A binder for this site has to satisfy a chemically mixed surface: a strand edge offering backbone hydrogen bonds, patches of nonpolar side chains, and several arginines that are costly to bury without a partner. The target is a six-bladed beta-propeller from a Gemmatimonadota bacterium, and the binder is a 63-residue miniprotein. All structures and outcomes here are model predictions, and none has been measured.

Target sequence: MVDTVPKYQVGKVEGGEPYLFSRIAGTRQLSDGRVVVMDRASCELRFFGPEGTFLGLAGGEGEGPGEFTAGITGRCDLVPSPGIDTLRVFGRSGLSLFDDRGRFSHRSTVAWPGQYATHVAGVSGETVLVESQSASKSREEGISREPSAVDFALVELESGRVLWEGSFAGANTYTVWVTGGPAGRAVWSIPFDIHPDAAMGMDGFFLTLGEEAGPEILEYDILGRLRRVIRLAEPVLAPSSEKLDEYIELQITRQNIPDTSREAAFDGLRRRYAEMPLPTILPVFSRLLVDDAGWLWAELYRFAVARPARWLVFGPNGKGLGSVDMPPDLEVWQIGRDFVLGVWEDELGVEYVRRHALIGRSRDDAGESRPTSQPRSRTGGS

Starting binder: MKDYFQPYIIIVTPKGKEISFFWDKDYKKWYGIDENGEDYNKDSKKYILKDEFGIEYEVSLKE

The predicted pose of the binder on its target:
């Protein structure tokens, strides 16, 4: 189970600049207990001690070795690398590697024919799992797919060789025209509609296919061959007006909308969603993560504030090991042997890194480790 | 309800090219990306656009 009271917090609403985060583009605890935070605005990898004291930084904005294009048009995403102390950062010029002291090693180009990566789901050794999203060509009002497809590829870093690729439907969106200027349209997300998600493990990777996918997780080996399908017997939920109202309340809660504005926000969202064709089923899984031991964690789709932030845990052969409830407002970034690390946003929108105790994992030496814990609320997001 | 829930906006330029505008919560600003994925950050004319839900958007396009 996860203790809902954090044992560690870094970030401040005001104070010295190293502790002021604009938007956290990744965080990771190293094996020695140091915590690394990527700050989006500066593209700095900031290192903090086990007790939260700032130790130094790497990266930053610039065109030199180990530097990034920062700012609104920049990119510097810290890439998941379970169980490893080296750091990989996806920038506009490729994938940069830093050691555990923040020393830049080199940058690898991540490209394959006819595609460019929009996201890196993870890295294992010399292999990277990349994502590219295809824009919709639709110019009509109403439902469409945007992106029209989500393409994944498994690529060797040194050679650029594509080991595997797959293309899957993107999430549905709802398009309305705009007036008062040039021809154009507004593209809205649809409740209960999500796109595929992926997680890179130590010797393979996992996919969940978004809307209408049902209770399946696909597992592939490091050569991109399908290894198994993990399927739950859980019933698939259908949408209802009650679930939609709960979904709206959840969105309002996540945005920390003032009490004086909540009724107007609710009414506005409900009116908007009334025009949209909702999916016929709710998603089963919303996110995948691989922990530092190589185990798969699958976040159950949460549509209501009252529902726990529940994750299912799977061992090395796809064996279900139970469930764990996360702190409800935590965006989980890393799961270690005895901790969960994530990003928490206060009611002012200020982001902090928090570490929570993970209890009951002491059974690793007995071969069937991974705690089954009580339900907890969770926070989603990206 | 300002700034709480934003779509993204696609605008067609006079030359028929599509520019996608996204709201960046941190910078409190729309930014644009052209059809090739390149930044659309030129000085431009501002427009107040309105959708059928009555929601208004301020976007900027190169004239």
């Amino acid at each position: 189970m996860v203790d809902t009271v954090p044992k560690y917090q870094v970030g401040k609403v005001e104070g010295g600049e190293p502790y002021l985060f604009s938007r956290i583009a990744g965080t990771r605890q190293l094996s020695d207990g140091r915590v690394v935070v990527m700050d989006r605005a500066s593209c700095e990898l900031r290192f903090f001690g086990p007790e939260g004291t700032f130790l130094g930084l790497a990266g930053g904005e610039g065109e030199g070795p180990g530097e990034f294009t920062a700012g609104i048009t920049g990119r510097c995403d810290l890439v998941p690398s379970p169980g490893i102390d080296t750091l990989r950062v996806f920038g506009r010029s490729g994938l940069s590697l830093f050691d555990d002291r923040g020393r830049f090693s080199h940058r690898s180009t991540v490209a394959w024919p006819g595609q460019y990566a929009t996201h890196v789901a993870g890295v294992s050794g010399e292999t990277v799992l990349v994502e590219s999203q295809s824009a919709s060509k639709s110019r009509e009002e109403g439902i469409s797919r945007e992106p029209s497809a989500v393409d994944f590829a498994l690529v060797e870093l040194e050679s650029g060789r594509v080991l595997w690729e797959g293309s899957f439907a993107g999430a549905n969106t709802y398009t309305v025209w705009v007036t008062g200027g040039p021809a154009g349209r507004a593209v809205w997300s649809i409740p209960f509609d999500i796109h595929p998600d992926a997680a890179m493990g130590m010797d393979g990777f996992f996919l969940t296919l978004g809307e209408e996918a049902g209770p399946e997780i696909l597992e592939y080996d490091i050569l991109g061959r399908l290894r198994r399908v993990i399927r739950l017997a859980e019933p698939v939920l259908a949408p209802s007006s009650e679930k939609l109202d709960e979904y709206i309340e959840l969105q309002i809660t996540r945005q920390n909308i003032p009490d004086t504005s909540r009724e107007a926000a609710f009414d506005g969202l409900r009116r908007r969603y009334a025009e949209m064709p909702l999916p016929t089923i709710l998603p089963v899984f919303s996110r995948l993560l691989v922990d530092d031991a190589g185990w798969l964690w699958a976040e159950l789709y949460r549509f209501a504030v009252a529902r726990p932030a529940r994750w299912l845990v799977f061992g090395p052969n796809g064996k279900g090991l139970g469930s764990v409830d996360m702190p409800p407002d935590l965006e989980v970034w890393q799961i270690g042997r005895d901790f969960v690390l994530g990003v928490w946003e206060d009611e002012l929108g200020v982001e902090y890194v928090r570490r929570h105790a993970l209890i009951g994992r002491s059974r690793d030496d007995a071969g069937e480790s991974r705690p089954t814990s009580q339900p907890r609320s969770r926070t989603g997001g990206s | 309800m300002k700034d709480y829930f934003q779509p993204y906006i696609i605008i067609v330029t006079p030359k028929g090219k599509e520019i996608s505008f996204f709201w960046d919560k941190d910078y409190k600003k729309w930014y644009g990306i052209d059809e090739n994925g390149e930044d659309y950050n030129k000085d431009s004319k501002k427009y107040i656009l309105k959708d059928e839900f009555g929601i208004e958007y301020e976007v900027s396009l190169k004239e």

Each mutant is made from the working design, the best so far, and compared with it. Edited residues always belong to the binder, and the partners they touch to the target.

## Mutant 1

The edits are p.Tyr4Lys, p.Ile11Tyr and p.Lys25Tyr. Tyr4 grazes target Gln255, first-strand Ile11 rests on Pro182, and Lys25 sits near the like-charged Arg23. Predicted affinity falls. No reliable binding mode emerges, so contacts cannot show which edit is responsible.

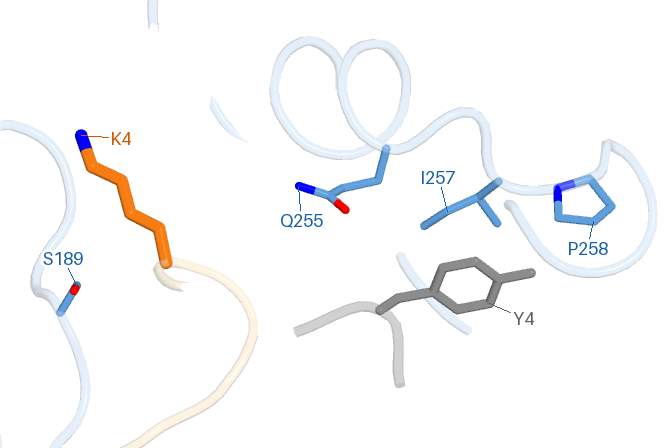
The p.Tyr4Lys edit, laid onto the earlier pose near target Ser189 and Gln255, with the old side chain gray, the new one orange and target residues blue. Throughout, dashed lines are the polar contacts of just the one model drawn; some don't hold up in repeat predictions, and the text doesn't count them.

## Mutant 2

Here p.Pro7Asp and p.Ile11Phe accompany p.Lys25Tyr. Pro7 lies against target Trp188, while Ile11 and Lys25 neighbor Pro182 and Arg23. The combination is expected to reduce affinity sharply. Placement is again uncertain; a carboxylate may be a poor substitute for proline's ring against tryptophan.

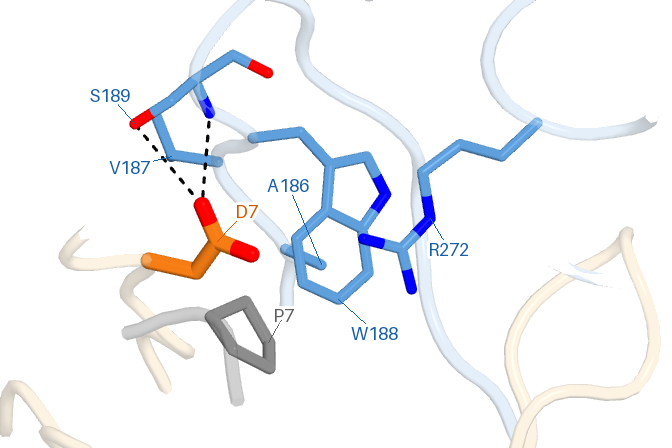
The p.Pro7Asp edit beside target Val187, Trp188 and Ser189.

## Mutant 3

Two acids enter with p.Lys29Glu and p.Phe53Asp. Third-strand Lys29 touches target Ile72, and loop residue Phe53 leans on Val176 and Arg272. This mutant comes out ahead in the prediction and becomes the working design.

Glu29 keeps the Ile72 contact. Asp53 forms a salt bridge with target Arg272, despite nearby Glu275. Binder Asp51 now pairs with that arginine too, and binder Tyr57 gains a hydrogen bond to target Trp188. Charge pairing plausibly explains the gain, though the edits are not tested separately.

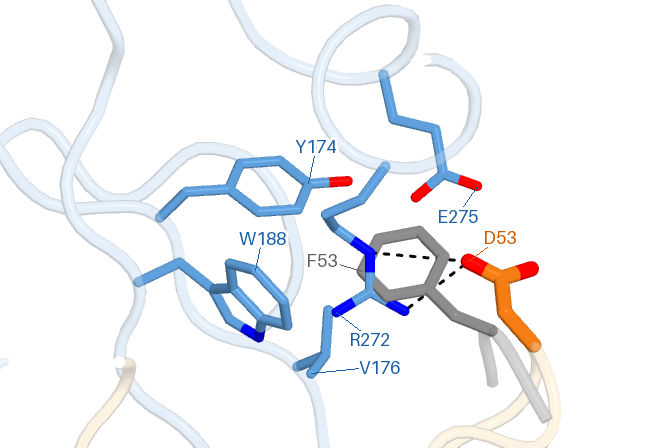
The p.Phe53Asp edit among target Val176, Arg272 and Glu275.

## Mutant 4

This mutant combines p.Tyr8Lys, p.Ile9Asn and p.Ser20Val. Tyr8 pairs backbones with target Val187, covers it and Ala135, and hydrogen-bonds to the Ser136 backbone. Ile9 meets Ala186, and Ser20 brushes Ala135. Predicted affinity falls steeply. The model finds no dependable pose, perhaps because two polar replacements strip the first strand of nonpolar packing.

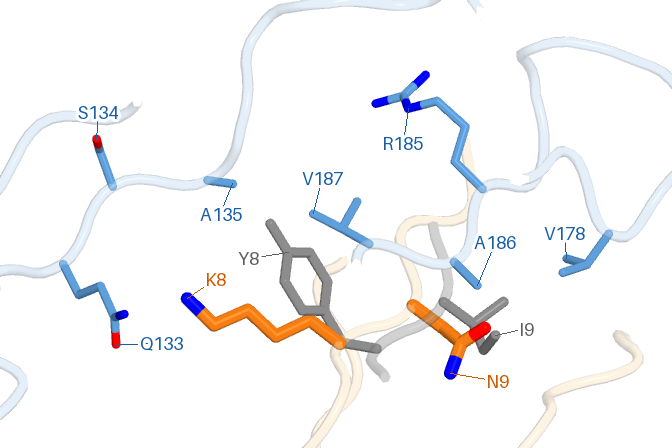
The p.Tyr8Lys and p.Ile9Asn edits near target Ala135, Ala186 and Val187.

## Mutant 5

The edits are p.Asp51Asn and p.Tyr57Arg. Fourth-strand Asp51 contacts target Val176 and Arg272; fifth-strand Tyr57 covers Val178 and Ala186 and bonds to Trp188. The pair comes out far behind in the prediction. Neither replacement holds a stable contact, and binder Tyr47 and Leu49 lose packing. Removing an acid and adding a base probably suits the surroundings of target Arg272 poorly.

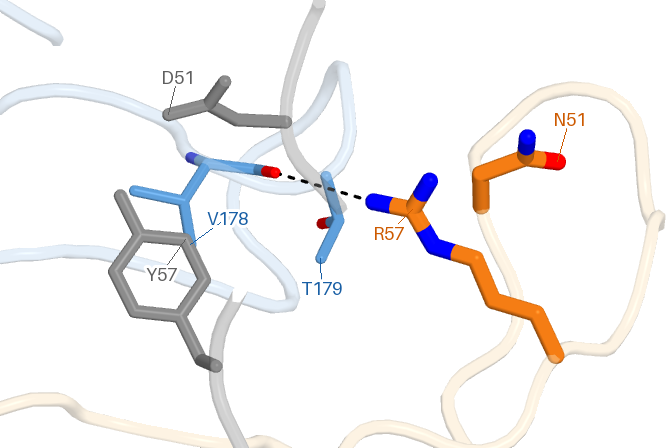
The p.Asp51Asn and p.Tyr57Arg edits near target Val178 and Thr179, with the old binder laid onto the new pose.

## Mutant 6

Next come p.Lys2Glu, p.Tyr47Phe and p.Asp51Glu. Lys2 has no lasting partner, Tyr47 lies on target Gly181 and Pro182, and Asp51 bridges to Arg272. A large fall in affinity is predicted. None of the new side chains settles on the target, and binder Ile11 and Leu49 lose contacts. Glutamate keeps the charge, so length may also matter at position 51.

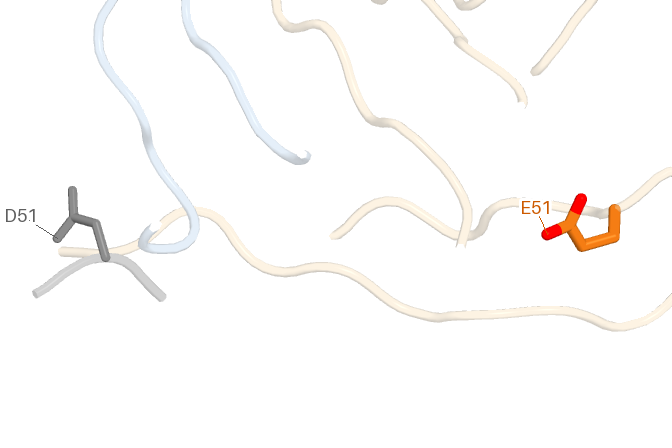
The p.Asp51Glu edit, with the old binder laid onto the new pose and no target residue close enough to draw.

## Mutant 7

With p.Ile9Val and p.Asp51Met, the residues replaced are those touching target Ala186 and the Val176/Arg272 pair, respectively. These edits are expected to reduce affinity greatly. Val9 still reaches Ala186, while Met51 moves to Val178 and Ala186. The new packing apparently cannot repay the lost salt bridge and lost contacts with target Gly180 and Gly181.

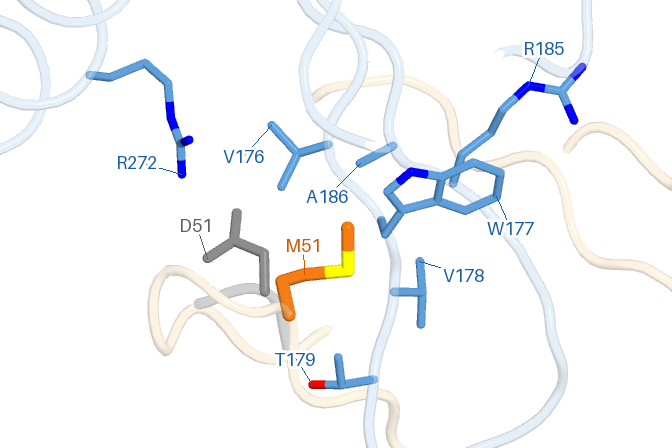
The p.Asp51Met edit near target Val176, Val178, Ala186 and Arg272.

## Mutant 8

Both p.Tyr47Phe and p.Lys50Leu alter the fourth strand, where Tyr47 covers target Gly181 and Pro182, and Lys50 pairs backbones with Thr179. The prediction puts this mutant far behind. No trustworthy pose results, and the old contacts offer little explanation, since leucine could make the same backbone bond.

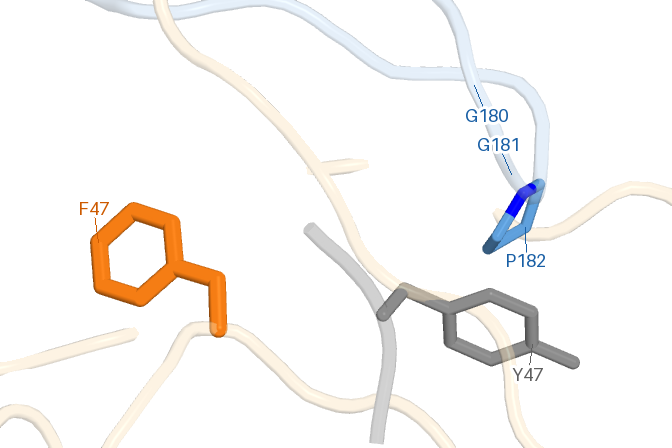
The p.Tyr47Phe edit, laid onto the earlier pose beside target Gly180, Gly181 and Pro182.

## Mutant 9

This mutant carries p.Asp39Thr and p.Tyr57Trp. Loop residue Asp39 touches target Thr73 and pairs with Arg92; Tyr57 contacts Val178, Ala186 and Trp188. Predicted affinity drops heavily. Thr39 retains only Thr73, and Trp57 finds no consistent partner. Being aromatic may be insufficient at position 57, where tyrosine's shape and hydroxyl could both count.

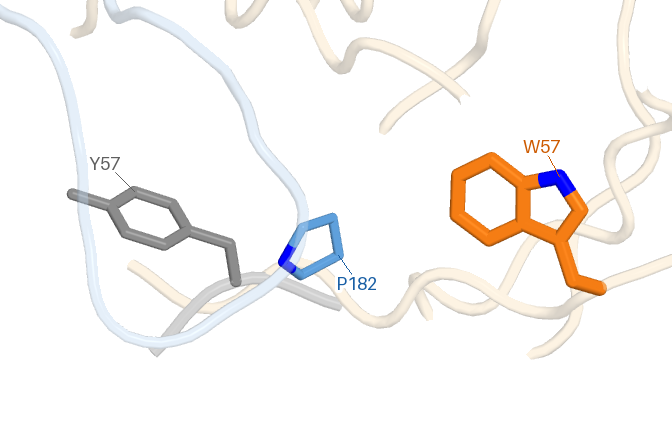
The p.Tyr57Trp edit near target Pro182, with the old binder laid onto the new pose.

## Mutant 10

The edits are p.Tyr4Lys, p.Phe5Pro and p.Ile10Leu. Tyr4 makes a backbone hydrogen bond to target Ser189, Phe5 lies against Gln251, Gln255 and Leu269, and Ile10 covers Arg185 and Val187. Together they are expected to reduce affinity substantially.

Lys4 approaches the positive Arg254, and Pro5 merely skims Ser189. Leu10 keeps its backbone bond but loses Val187, and binder Glu18 loses its bridge to target Arg185. Repulsion and thinner packing may both contribute.

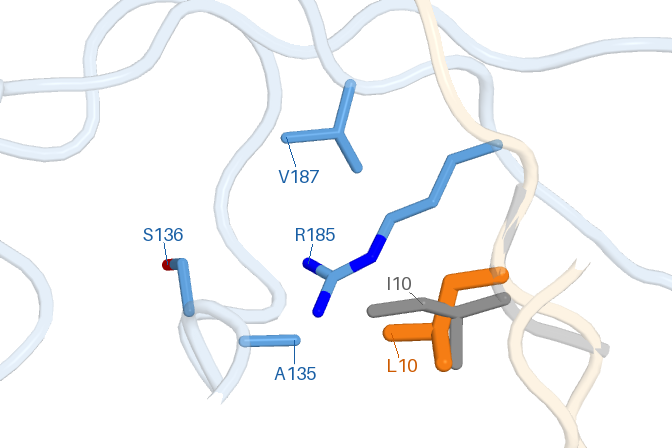
The p.Ile10Leu edit beside target Arg185 and Val187.

## Mutant 11

Here the edits are p.Phe5Leu, p.Tyr27Leu and p.Leu49Gln. Phe5 contacts target Gln251, Gln255 and Leu269; Tyr27 covers Arg40, Gly71 and Ile72; Leu49 spans Val178, Gly180 and Gly181. The mutant comes out well behind in the prediction.

Leu5 loses Leu269, Leu27 disengages, and binder Asp24 and Asp26 lose their bridges to target Arg40. Gln49 bonds to the backbone of Gly181 and Pro182, apparently without compensating. Tyr27's ring may help hold its acidic loop in place.

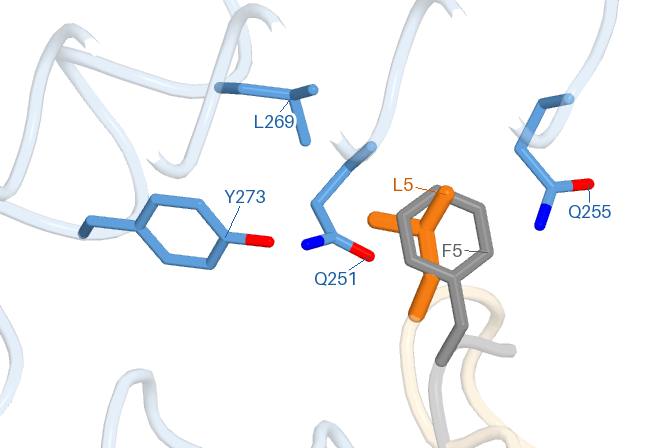
The p.Phe5Leu edit near target Gln251, Gln255 and Leu269.

## Mutant 12

The edits p.Ile9Leu and p.Tyr57Lys replace two residues that share target Ala186; Tyr57 also reaches Val178 and Trp188. Predicted affinity falls a long way. Leu9 preserves its contact, but Lys57 makes none that lasts, and fourth-strand packing thins. As with arginine and tryptophan, the loss of tyrosine's particular fit is a likely cause.

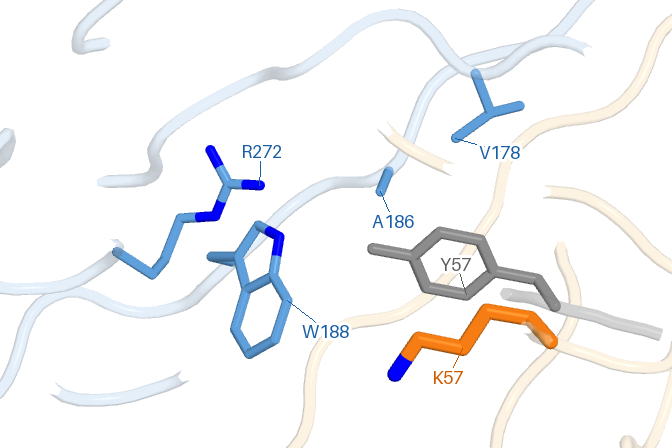
The p.Tyr57Lys edit near target Val178, Ala186 and Trp188.

## Mutant 13

This mutant brings together p.Phe5Asn, p.Ser20Val and p.Trp30Tyr. Phe5 rests on target Gln251, Gln255 and Leu269, while second-strand Ser20 and third-strand Trp30 only graze Ala135 and Ile72, respectively. Predicted affinity rises, and this becomes the working design.

Asn5 hydrogen-bonds to target Tyr247, lies against Arg254 and makes a backbone bond to Gln251. Val20 packs against Tyr116 and Ala135, while Tyr30 just brushes Gln255. Binder Lys2 gains a bridge to target Glu131, although binder Asp39 loses Arg92. Polar bonding on the helix and added nonpolar packing could both help. Val20 also appears in mutant 4, so it guarantees nothing alone.

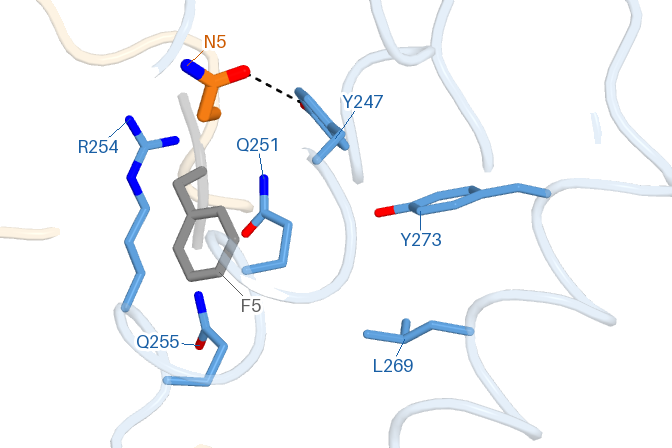
The p.Phe5Asn edit among target Tyr247, Gln251 and Arg254.

## Mutant 14

The edits are p.Glu35Tyr and p.Leu49Ala. Loop residue Glu35 lightly touches target Gln115, and Leu49 lies over Val178 and Gly180. A steep fall in affinity is predicted. Neither replacement keeps a contact, the binder shifts, and its N-terminal links to target Glu131, Arg254 and Gln255 disappear. Alanine may be too small to support the fourth strand's position.

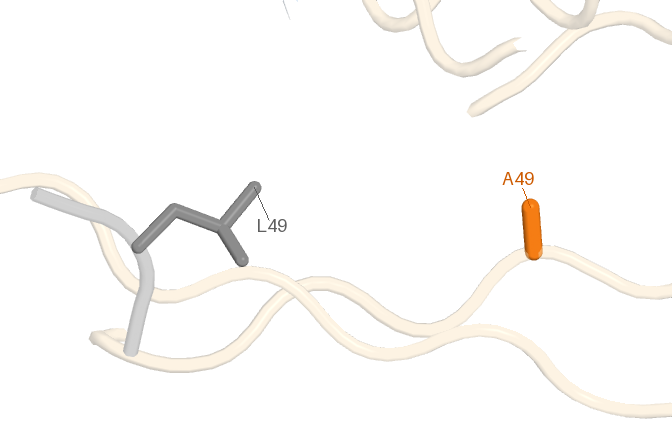
The p.Leu49Ala edit, with the old binder laid onto the new pose and no target residue within drawing range.

## Mutant 15

Here p.Val20Met joins p.Lys28Arg. Val20 contacts target Tyr116 and Ala135, and Lys28 sits near the like-charged Arg23. This mutant comes out behind in the prediction. Met20 retains only Ala135, Arg28 grazes Gln255, and binder Lys2 and Gln6 lose their bonds to target Glu131 and Gln255. Compact valine may fit the Tyr116 patch better.

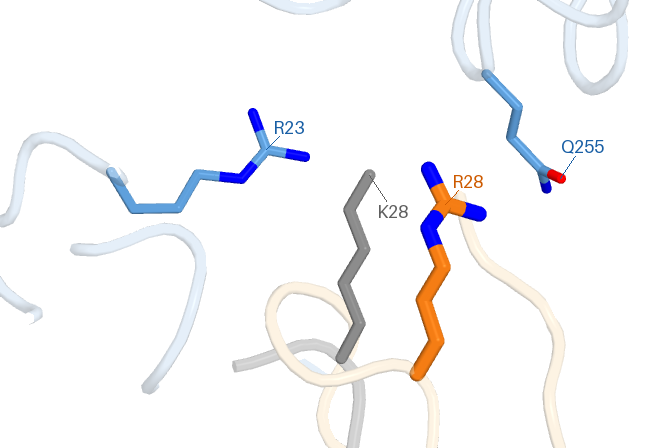
The p.Lys28Arg edit near target Arg23 and Gln255.

## What the target asks of a binder

The best design is mutant 13, which carries p.Phe5Asn, p.Ser20Val, p.Lys29Glu, p.Trp30Tyr and p.Phe53Asp. It comes out far ahead of the start in the prediction, with a confidently modelled interface.

Final binder: MKDYNQPYIIIVTPKGKEIVFFWDKDYKEYYGIDENGEDYNKDSKKYILKDEDGIEYEVSLKE

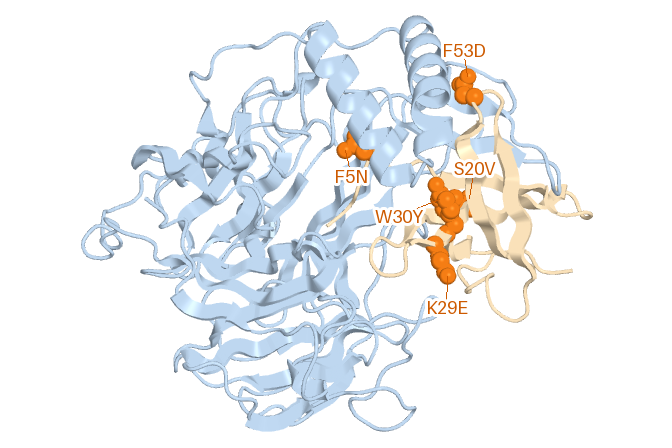
The final complex, with the target pale blue, the binder pale orange and side chains that differ from the start as orange spheres.

Every mutant combines edits, so individual preferences remain inferences. The predictions favor backbone pairing of binder Tyr8, Ile10 and Val12 with target Val187, Arg185 and Ala183, and of binder Lys50 with target Thr179. Around this pairing they favor keeping binder Pro7, Ile9, Ile11, Tyr47 and Leu49 for packing, and Tyr57 for both packing and a hydrogen bond to target Trp188.

The modelled interface also favors acids facing the target's arginines: binder Asp51 and Asp53 at Arg272, Glu18 at Arg139 and Arg185, and Asp24 and Asp26 at Arg40, with Tyr27 alongside. A small polar side chain at binder position 5 appears to suit target Tyr247, and a compact nonpolar one at position 20 suits Tyr116.

The predictions argue against replacing binder Asp51 or Tyr57, even with similar residues, and against shrinking Leu49, putting polar side chains at positions 7 to 9 or aromatics at 11, or bringing positive charge near target Arg254.